# Mutations in a minibinder against a C39 peptidase domain protein

The target was a cysteine peptidase family C39 domain-containing protein from Eubacteriales.

Target sequence: MTIDYKGALSVKAGPLLLRRYILKISLILQEYPYECGVACLAMIGAFHGKSIKLEEYRKLFNCPTQRQSFDDICKAAAKISLETTGIKIKELKDSLIFPCIGQLEITEGSLHFVVIYSVGENIVIADPARGLRQIPNDIFNKIFTGNVLLFRVKT

Starting binder sequence: MYWVFPDLNVVAKWEGGILEIYPLSSKSDNEKLLARYKVPDDEDEAIDVLEKFFAERGIEVEIERQ

Predicted complex (target, then binder):
């Protein structure tokens, strides 16, 4: 359901409660092409009430001026009390723990990280290079490597 | 700050005391603005305005307050 055109027409309809599907997102963009992992961790951290400042996340990495591996992100996440689990899957499932970090291969050998907030007919992502997007599931799966990093708050 | 309503294909951006509501698109992100409100520096007021925006259109939402 969209509310562009239908929003004006739906004035005559009764109220609909959509509580469970509201995402509150702090969008944090990368400043350099090599920082997609840092920015993704920043958005995960912000979602869990940690700092919203990209510079604070750079400090968590040994070499933030080089492309980050999942292992680099795991080590940085541990420093802010976030536990991680790396998995490889064929396609995203709504049963995963969100937000998570997914790996894309846009062109051969060109790997990129995005934050995934929800999965359904469309996938809501924050791309550190491009911002917030909603992408059809089948389109996303064409560039998705299947590699996902899951996050949990350590209690 | 962003509130995303995936079921409604809508996003609300609250930044610099301005609340803008627009469609969330997969391709061209330069979308039509649905509404714009001046909401200086009070998140609860922004949520009130968002809930009213939807209520005026027959949609009741409950946004979690912090």
């Amino acid at each position: 359901m969209t509310i562009d055109y239908k929003g004006a027409l739906s004035v005559k309809a009764g109220p609909l409660l959509l509580r469970r599907y509201i995402l509150k997102i702090s969008l944090i963009l990368q400043e350099y092409p090599y920082e997609c992992g840092v920015a993704c961790l920043a958005m995960i951290g912000a979602f869990h009430g940690k700092s919203i400042k990209l510079e604070e996340y750079r400090k968590l990495f040994n070499c933030p001026t080089q492309r980050q591996s999942f292992d680099d992100i795991c080590k940085a996440a541990a420093k802010i009390s976030l536990e991680t689990t790396g998995i490889k899957i064929k396609e995203l499932k709504d049963s995963l723990i969100f937000p998570c970090i997914g790996q894309l291969e846009i062109t051969e050998g060109s790997l990129h990280f995005v934050v995934i907030y929800s999965v359904g007919e469309n996938i809501v992502i924050a791309d550190p290079a491009r911002g917030l997007r909603q992408i059809p599931n089948d389109i996303f799966n064409k560039i998705f490597t299947g590699n996902v990093l899951l996050f949990r708050v350590k209690t | 700050m962003y509130w995303v309503f995936p079921d409604l294909n809508v996003v609300a951006k609250w930044e610099g005391g301005i609340l803008e509501i627009y469609p969330l698109s997969s391709k061209s992100d330069n979308e039509k603005l649905l509404a714009r409100y001046k909401v200086p520096d009070d998140e609860d007021e922004a949520i009130d305005v968002l809930e009213k925006f939807f209520a005026e259109r027959g949609i009741e939402v409950e946004i979690e307050r912090q």

All structures, and the effect of every mutation, were predicted by computation rather than measured.

## F53L

F53L lowered predicted affinity relative to the starting binder, which remained the working design. Neither side chain at this helical position made steady contact with the target. Elsewhere, binder P6 lost its packing against target L23, while binder S25 gained a backbone hydrogen bond with target Q134. Any effect of the smaller side chain was probably indirect, perhaps through the binder's own packing.

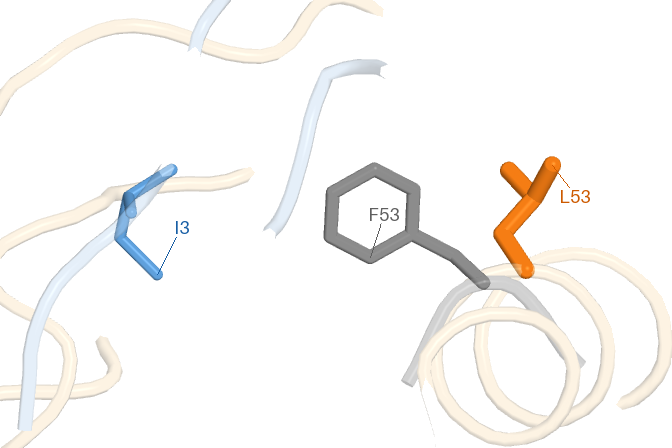
F53L is shown with the old side chain in gray, the new one in orange and target I3 in blue. Throughout, dashed lines are the polar contacts of just the one model drawn; the text follows the consensus of the predictions, so the two can differ.

## N9R

With N9R, predicted affinity rose, and the mutant became the working design. On the binder's second strand, asparagine had hydrogen-bonded to target Q134, whereas arginine only grazed target N122 and Q134. Binder W3 gained packing against target I22 and binder S25 a backbone bond with target Q134, but binder D7 and L8 lost contacts. This exchange did not clearly explain the gain.

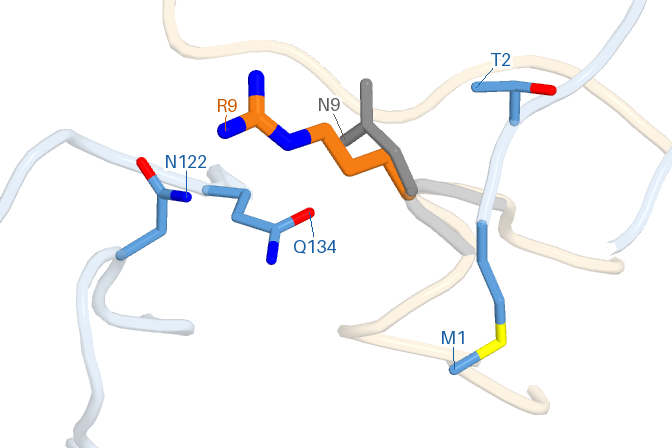
N9R is shown with target M1, T2, N122 and Q134.

## K27D+V61L+E64P

The modelled interface improved with K27D+V61L+E64P, and all three loop mutations were carried forward. P64 packed against target R19, where glutamate had made no steady contact. Position 61 traded packing on target R20 for light contact with target L18 and I22, and position 27 still only brushed target R133. Proline may have steadied its loop, and aspartate may suit a nearby arginine better than lysine does, but no mutation was tested separately.

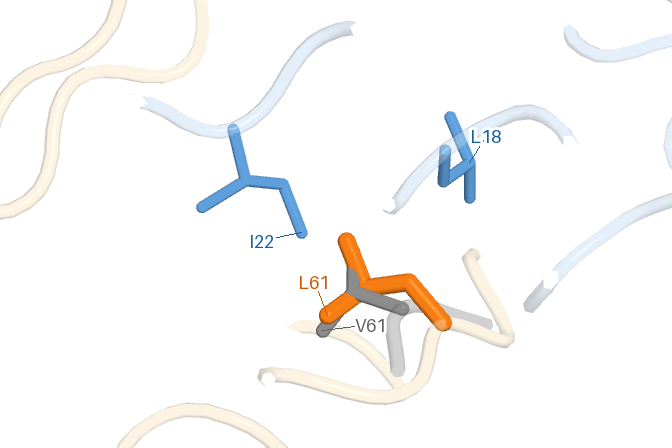
V61L is shown with target L18 and I22, with the old binder laid onto the new pose.

## P6L+V10T+F53W

P6L+V10T+F53W was a far poorer predicted binder than the working design and was discarded. In the loop after the first strand, L6 gave up proline's backbone bond to target Q134, formed one with target Y21 and added packing on target Y21 and S118. Binder T10 and W53 both reached target Y5 from positions that had lacked steady contacts. However, the binder shifted, its V4 stopped packing on target L23 and V124, and its S26 lost a backbone bond with target Q134. The new contacts may have come at the expense of more useful ones.

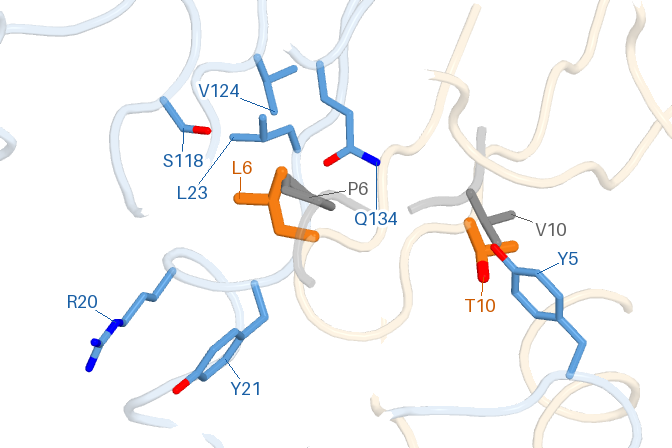
P6L and V10T are shown with target residues including Y5, Y21, L23, S118 and V124.

## S26D+L61V+P64F

Predicted affinity fell with S26D+L61V+P64F, so the working design stood. D26 kept serine's backbone bond with target Q134 and its packing on target I135. The restored V61 returned to target R20, while F64 lost proline's contact with target R19, although binder E62 gained a salt bridge to that arginine. Replacing two recently adopted residues may have been the cost, but the new charge at position 26 could also have contributed.

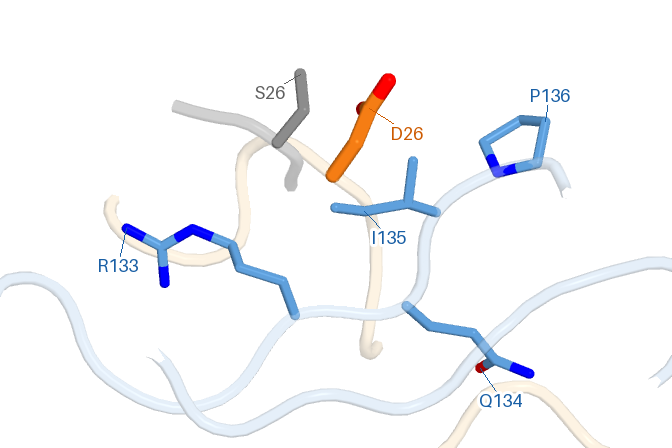
S26D is shown beside target R133, Q134, I135 and P136.

## D7E+L24V+F54V

The modelled interaction got much weaker with D7E+L24V+F54V, which was not kept. Binder D7 had packed on target Y21, and binder L24 on target L132, R133 and Q134, while F54 in the helix had no steady target contact. The mutant could not be placed reliably, so its contacts were unknown. Valine may have been too short at position 24, or removing the aromatic ring at 54 may have loosened the fold.

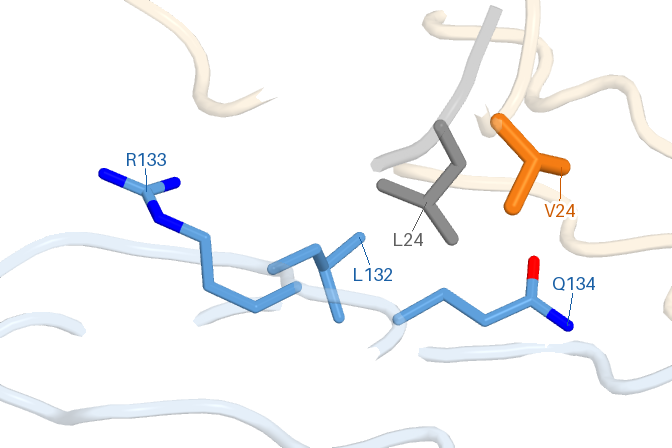
L24V is shown with target L132, R133 and Q134, with the mutant laid onto the earlier design's pose.

## Y2F+F5L+L61F

Y2F+F5L+L61F sharply lowered predicted affinity and was set aside. On the first strand, F2 retained the backbone bond with target I25 and the packing on target L27 and L132, but no longer packed on I25 itself. L5 lay against target I22 as phenylalanine had, and position 61 moved from light contact with target L18 and I22 to packing on target R20. These modest changes did not explain so large a fall.

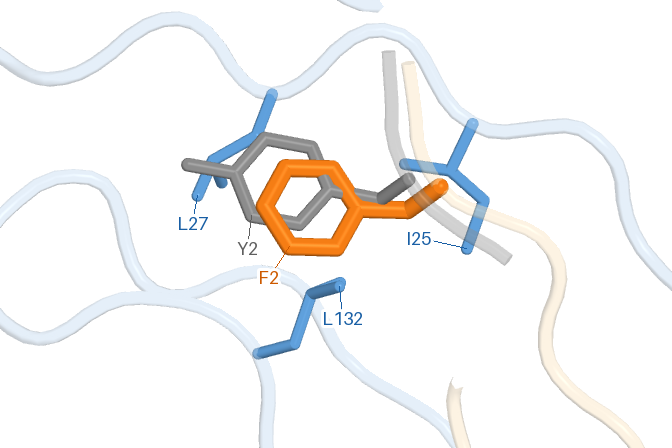
Y2F is shown with target I25, L27 and L132.

## V4I+R9N+S28G

With V4I+R9N+S28G, the modelled interface deteriorated greatly, and the working design was unchanged. I4 kept valine's first-strand contacts and added target L132. Position 9 switched its hydrogen bond from target N122, which arginine reached in the working design, back to target Q134, and G28 only grazed target R133. The binder moved, and its P6 lost contact with target L23 and Q134. Undoing the favorable N9R plausibly contributed, though extra bulk at position 4 or a more flexible loop at 28 could also have mattered.

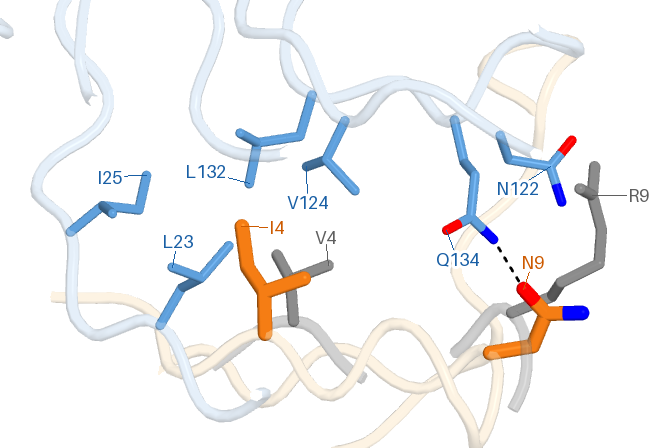
V4I and R9N are shown with target L23, I25, N122, V124, L132 and Q134.

## F5E+E43Y+I59V+E60F

Predicted affinity was far lower for F5E+E43Y+I59V+E60F, and the mutant was dropped. In a shifted pose, position 5 left target I22 and position 59 left target Y5, both for target R20. Y43 in the helix could not replace glutamate's salt bridge with target K24, and F60 lost even the faint contact glutamate had made with target V11. Binder S26 also lost its backbone bond with target Q134. Giving up nonpolar packing and a charge pair together was a likely cause.

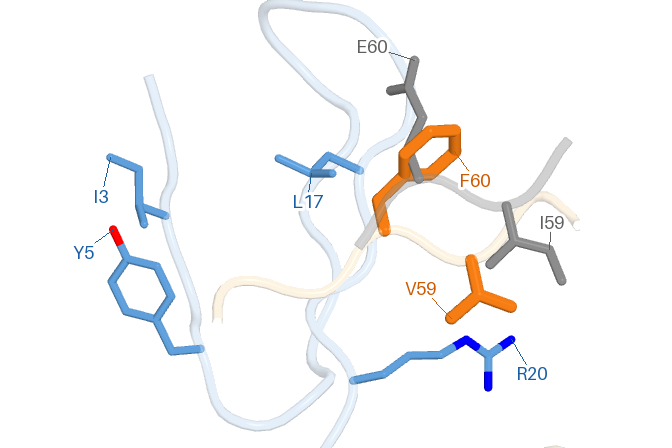
E60F and I59V are shown with target I3, Y5, L17 and R20.

## F5G+P6A+L8Y

F5G+P6A+L8Y made a much poorer predicted binder and went no further. In the working design, F5 had rested on target I22, P6 on target L23 and V124, and L8 on target Y5. No dependable binding arrangement emerged for the mutant. Glycine removes a side chain and alanine lacks proline's constraining ring, so the end of the first strand may have lost both nonpolar surface and rigidity.

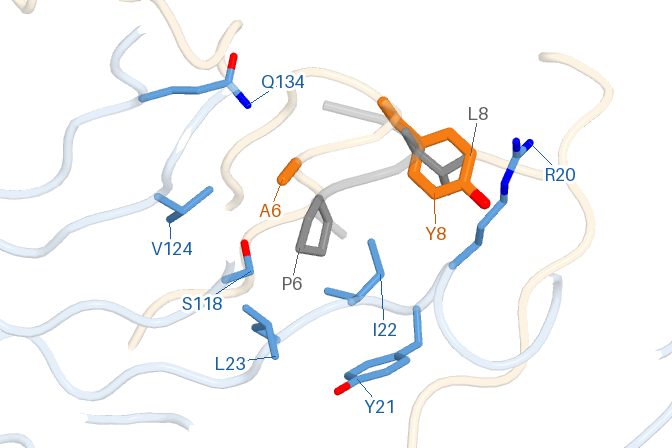
P6A and L8Y are shown with target residues including Y21, I22, L23 and V124.

## S26P

S26P on its own weakened the modelled interaction, and the working design kept serine. This loop residue had formed a backbone bond with target Q134 and packed on target I135, whereas proline packed on target P136. Neighboring binder S25 also lost its backbone bond with Q134. Proline has no amide hydrogen to donate and restricts backbone shape, which probably disrupted the pairing in this setting.

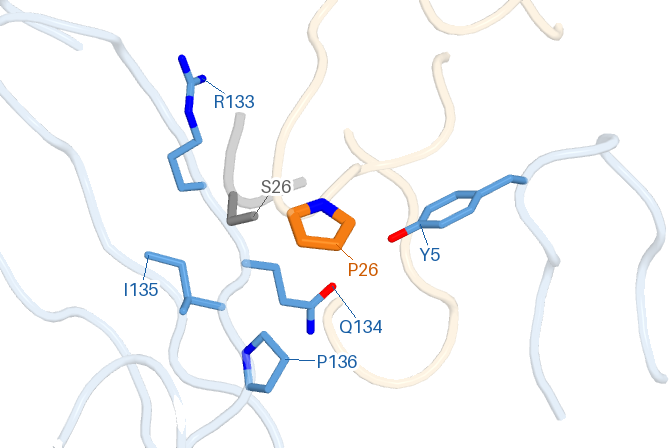
S26P is shown with target Y5, R133, Q134, I135 and P136.

## S25M+E62R+I63T

Predicted affinity fell steeply with S25M+E62R+I63T, and none of these loop mutations was retained. Binder S25 had bonded to the backbone of target Q134, while binder E62 had lightly touched target P15 and I22, and binder I63 only the latter. The mutant's placement was too uncertain to read new contacts. Reversing a charge near target R19 may have been unfavorable, but the old contacts did not identify a cause.

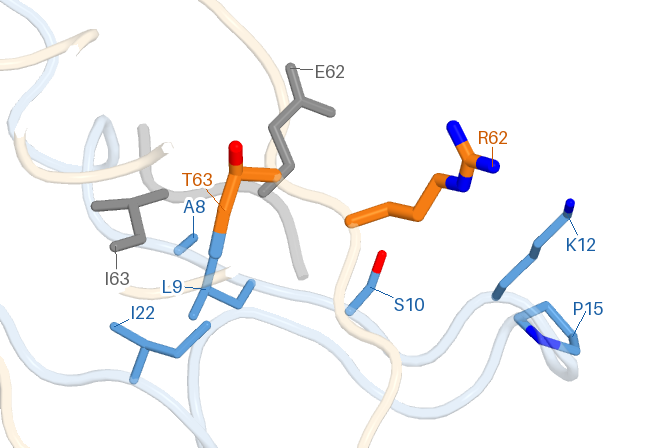
E62R and I63T are shown with target A8, L9, S10, K12, P15 and I22.

## V4L

The single mutation V4L gave lower predicted affinity, so valine stayed. Leucine preserved the backbone bond with target L23 and the packing on target L23 and I25, but exchanged target V124 for Y117 and L132. Although new contacts appeared elsewhere, binder P6 lost its hold on target L23 and Q134, as it had in the mutant containing V4I. This suggested that a larger side chain here disturbed the neighboring loop.

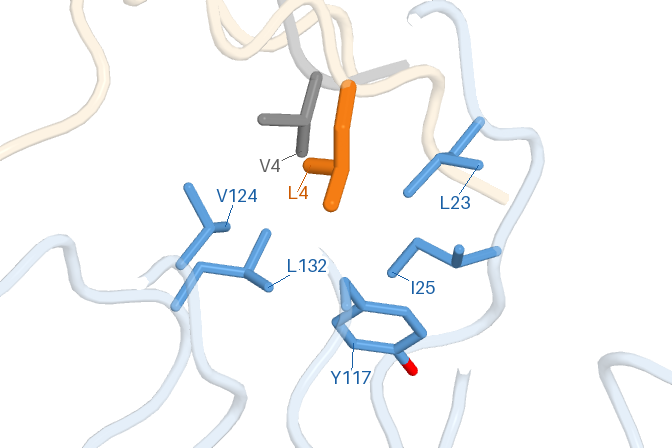
V4L is shown among target L23, I25, Y117, V124 and L132.

## M1N

The modelled interface deteriorated markedly with M1N, which was rejected. Methionine at the start of the binder's first strand had packed on target K24. Asparagine instead hydrogen-bonded to target S26, and binder V4 lost its packing on target V124. The long hydrocarbon portion of lysine offers a surface for methionine, and a short polar side chain was apparently a poor substitute.

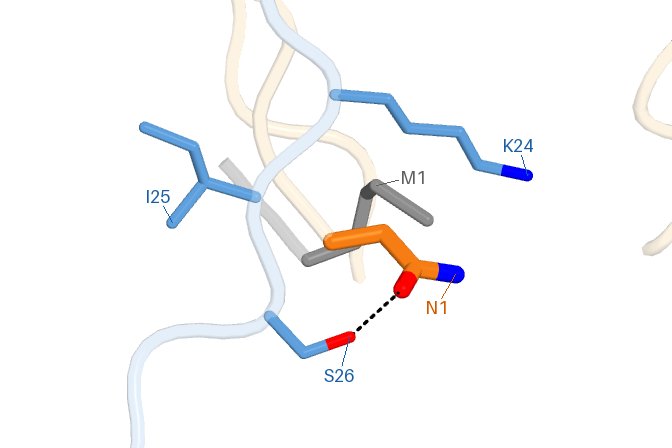
Binder M1N is shown with target K24, I25 and S26.

## F5L+L24K+S28T

F5L+L24K+S28T left the modelled interaction far weaker and was not adopted. L5 still packed on target I22, but K24 only skimmed target Q134, where leucine had covered target L132 through Q134. T28 lost serine's light contacts with that stretch. The binder shifted, and its P6, S25 and S26 all lost backbone bonds to target Q134. A charge at a packing position was a plausible cause, although F5L had now appeared in two large declines and could not be excluded.

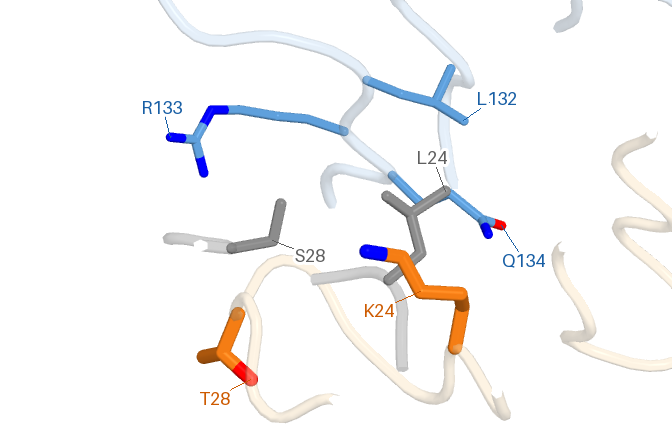
L24K and S28T are shown with target L132, R133 and Q134.

## D7L+E45D+E60D

Predicted affinity was higher with D7L+E45D+E60D, which became the working design. Where aspartate had packed only on target Y21, L7 also reached L17 and L18 in the same target helix. D45, like the glutamate before it, had no steady target contact, and position 60 moved its light contact from target V11 to P15. Binder L61 gained packing on target R19 and I22, and binder I59 on target L9. Matching leucine to a nonpolar patch was the most direct explanation, though D7L was never tested alone.

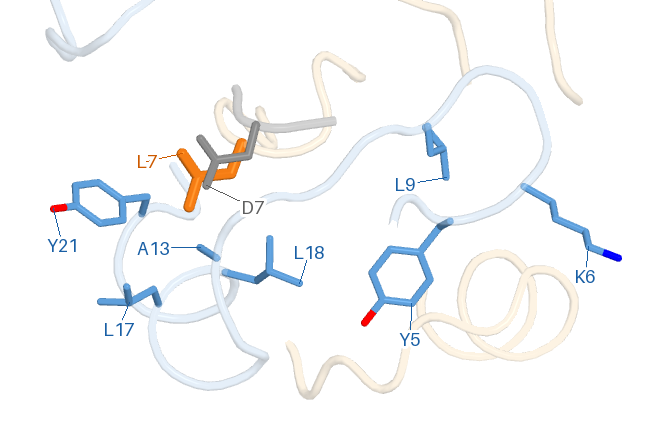
D7L is shown with target residues including L17, L18 and Y21.

## P6I+L8I+V11D+L24F

P6I+L8I+V11D+L24F was a far poorer predicted binder than the updated working design and was discarded. Binder P6 had packed on target Y21, L23 and V124, binder L8 on target V11 and L18, and binder L24 on target L132 through Q134. The mutant had no trustworthy pose for comparison. Reshaping three packing residues may have spoiled the fit. Binder V11 had only brushed target L132, but aspartate is poorly suited to strands and may have destabilized the binder's sheet.

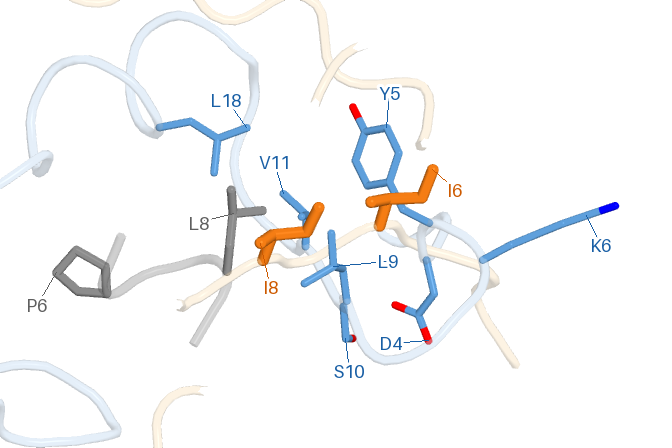
P6I and L8I are shown with target residues including Y5, L9, V11 and L18, with the mutant laid onto the earlier design's pose.

## P6L+S26P+E31W+F53W

The modelled interaction got stronger with P6L+S26P+E31W+F53W, and all four mutations were kept. L6 exchanged proline's backbone bond to target Q134 for one with target Y21, and packed on target Y21, L23 and S118. P26 again left target Q134 and I135 for P136, but this time binder S28 packed on target R133 and hydrogen-bonded to the backbone of Q134. W31 made new but slight contact with target L132 and Q134, and position 53 still had no steady contact. Binder V4 lost packing on target I25 and V124, and binder L24 on target L132.

S26P had lowered predicted affinity alone, and P6L and F53W had belonged to a much poorer predicted binder. Here L7 and W31 were present and V10T was absent. The different surroundings, including the new S28 bond, may have made these mutations compatible, but none could be credited individually.

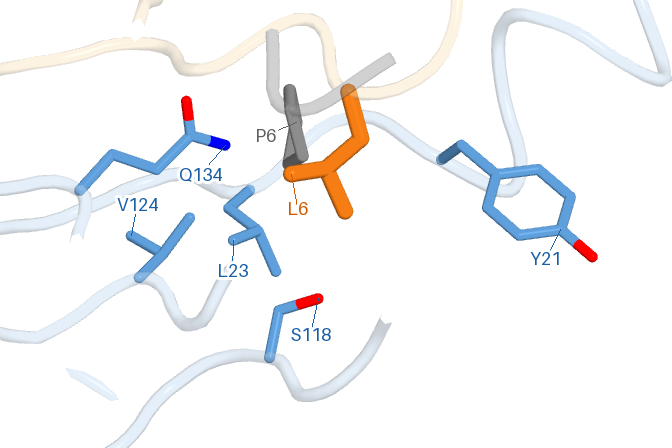
P6L is shown with target Y21, L23, S118, V124 and Q134.

## The final design and what the predictions favored

This last mutant was the best design overall, with a confidently modelled interface and much higher predicted affinity than the start. It carried P6L+D7L+N9R+S26P+K27D+E31W+E45D+F53W+E60D+V61L+E64P.

Final binder sequence: MYWVFLLLRVVAKWEGGILEIYPLSPDSDNWKLLARYKVPDDEDDAIDVLEKWFAERGIDLEIPRQ

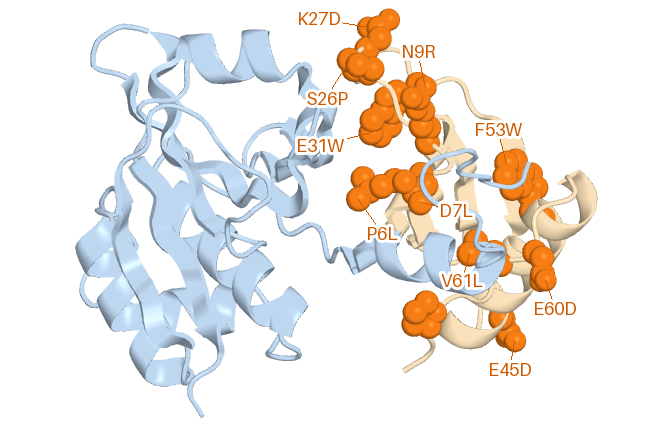
The final complex is shown with the target in pale blue, the binder in pale orange and the side chains that differ from the start as orange spheres.

The predictions favored a binder strand paired with target Y21 through I25, held by backbone bonds from binder positions 2, 4 and 6 and lined with nonpolar or aromatic side chains. Single mutations supported methionine over asparagine at position 1, against target K24, and valine over leucine at 4, against target L23. Binder Y2 covered target L27 and L132, binder W3 lay on target K24, and binder F5 on target I22, though their individual importance was not isolated. Leucines at binder positions 6, 7, 8 and 61 extended this surface onto the target helix carrying L17, L18 and Y21.

Along target R133 through P136, the favored binder offered leucine at position 24 and a loop that hydrogen-bonded to the backbone of target Q134, through either S25 and S26 or S28. Acidic binder residues D29, E43 and E62 paired with target R133, K24 and R19, respectively. Arginine was preferred to asparagine at binder position 9, despite making no steady contact in the final complex.

The predictions argued against polar or charged replacements at binder positions 1, 5 and 24, extra bulk at 4, and loss of the acids at 43 and 62, although much of that evidence came from combined mutations. Proline at 26 was favored only in a combination where another loop residue supplied the bond to target Q134.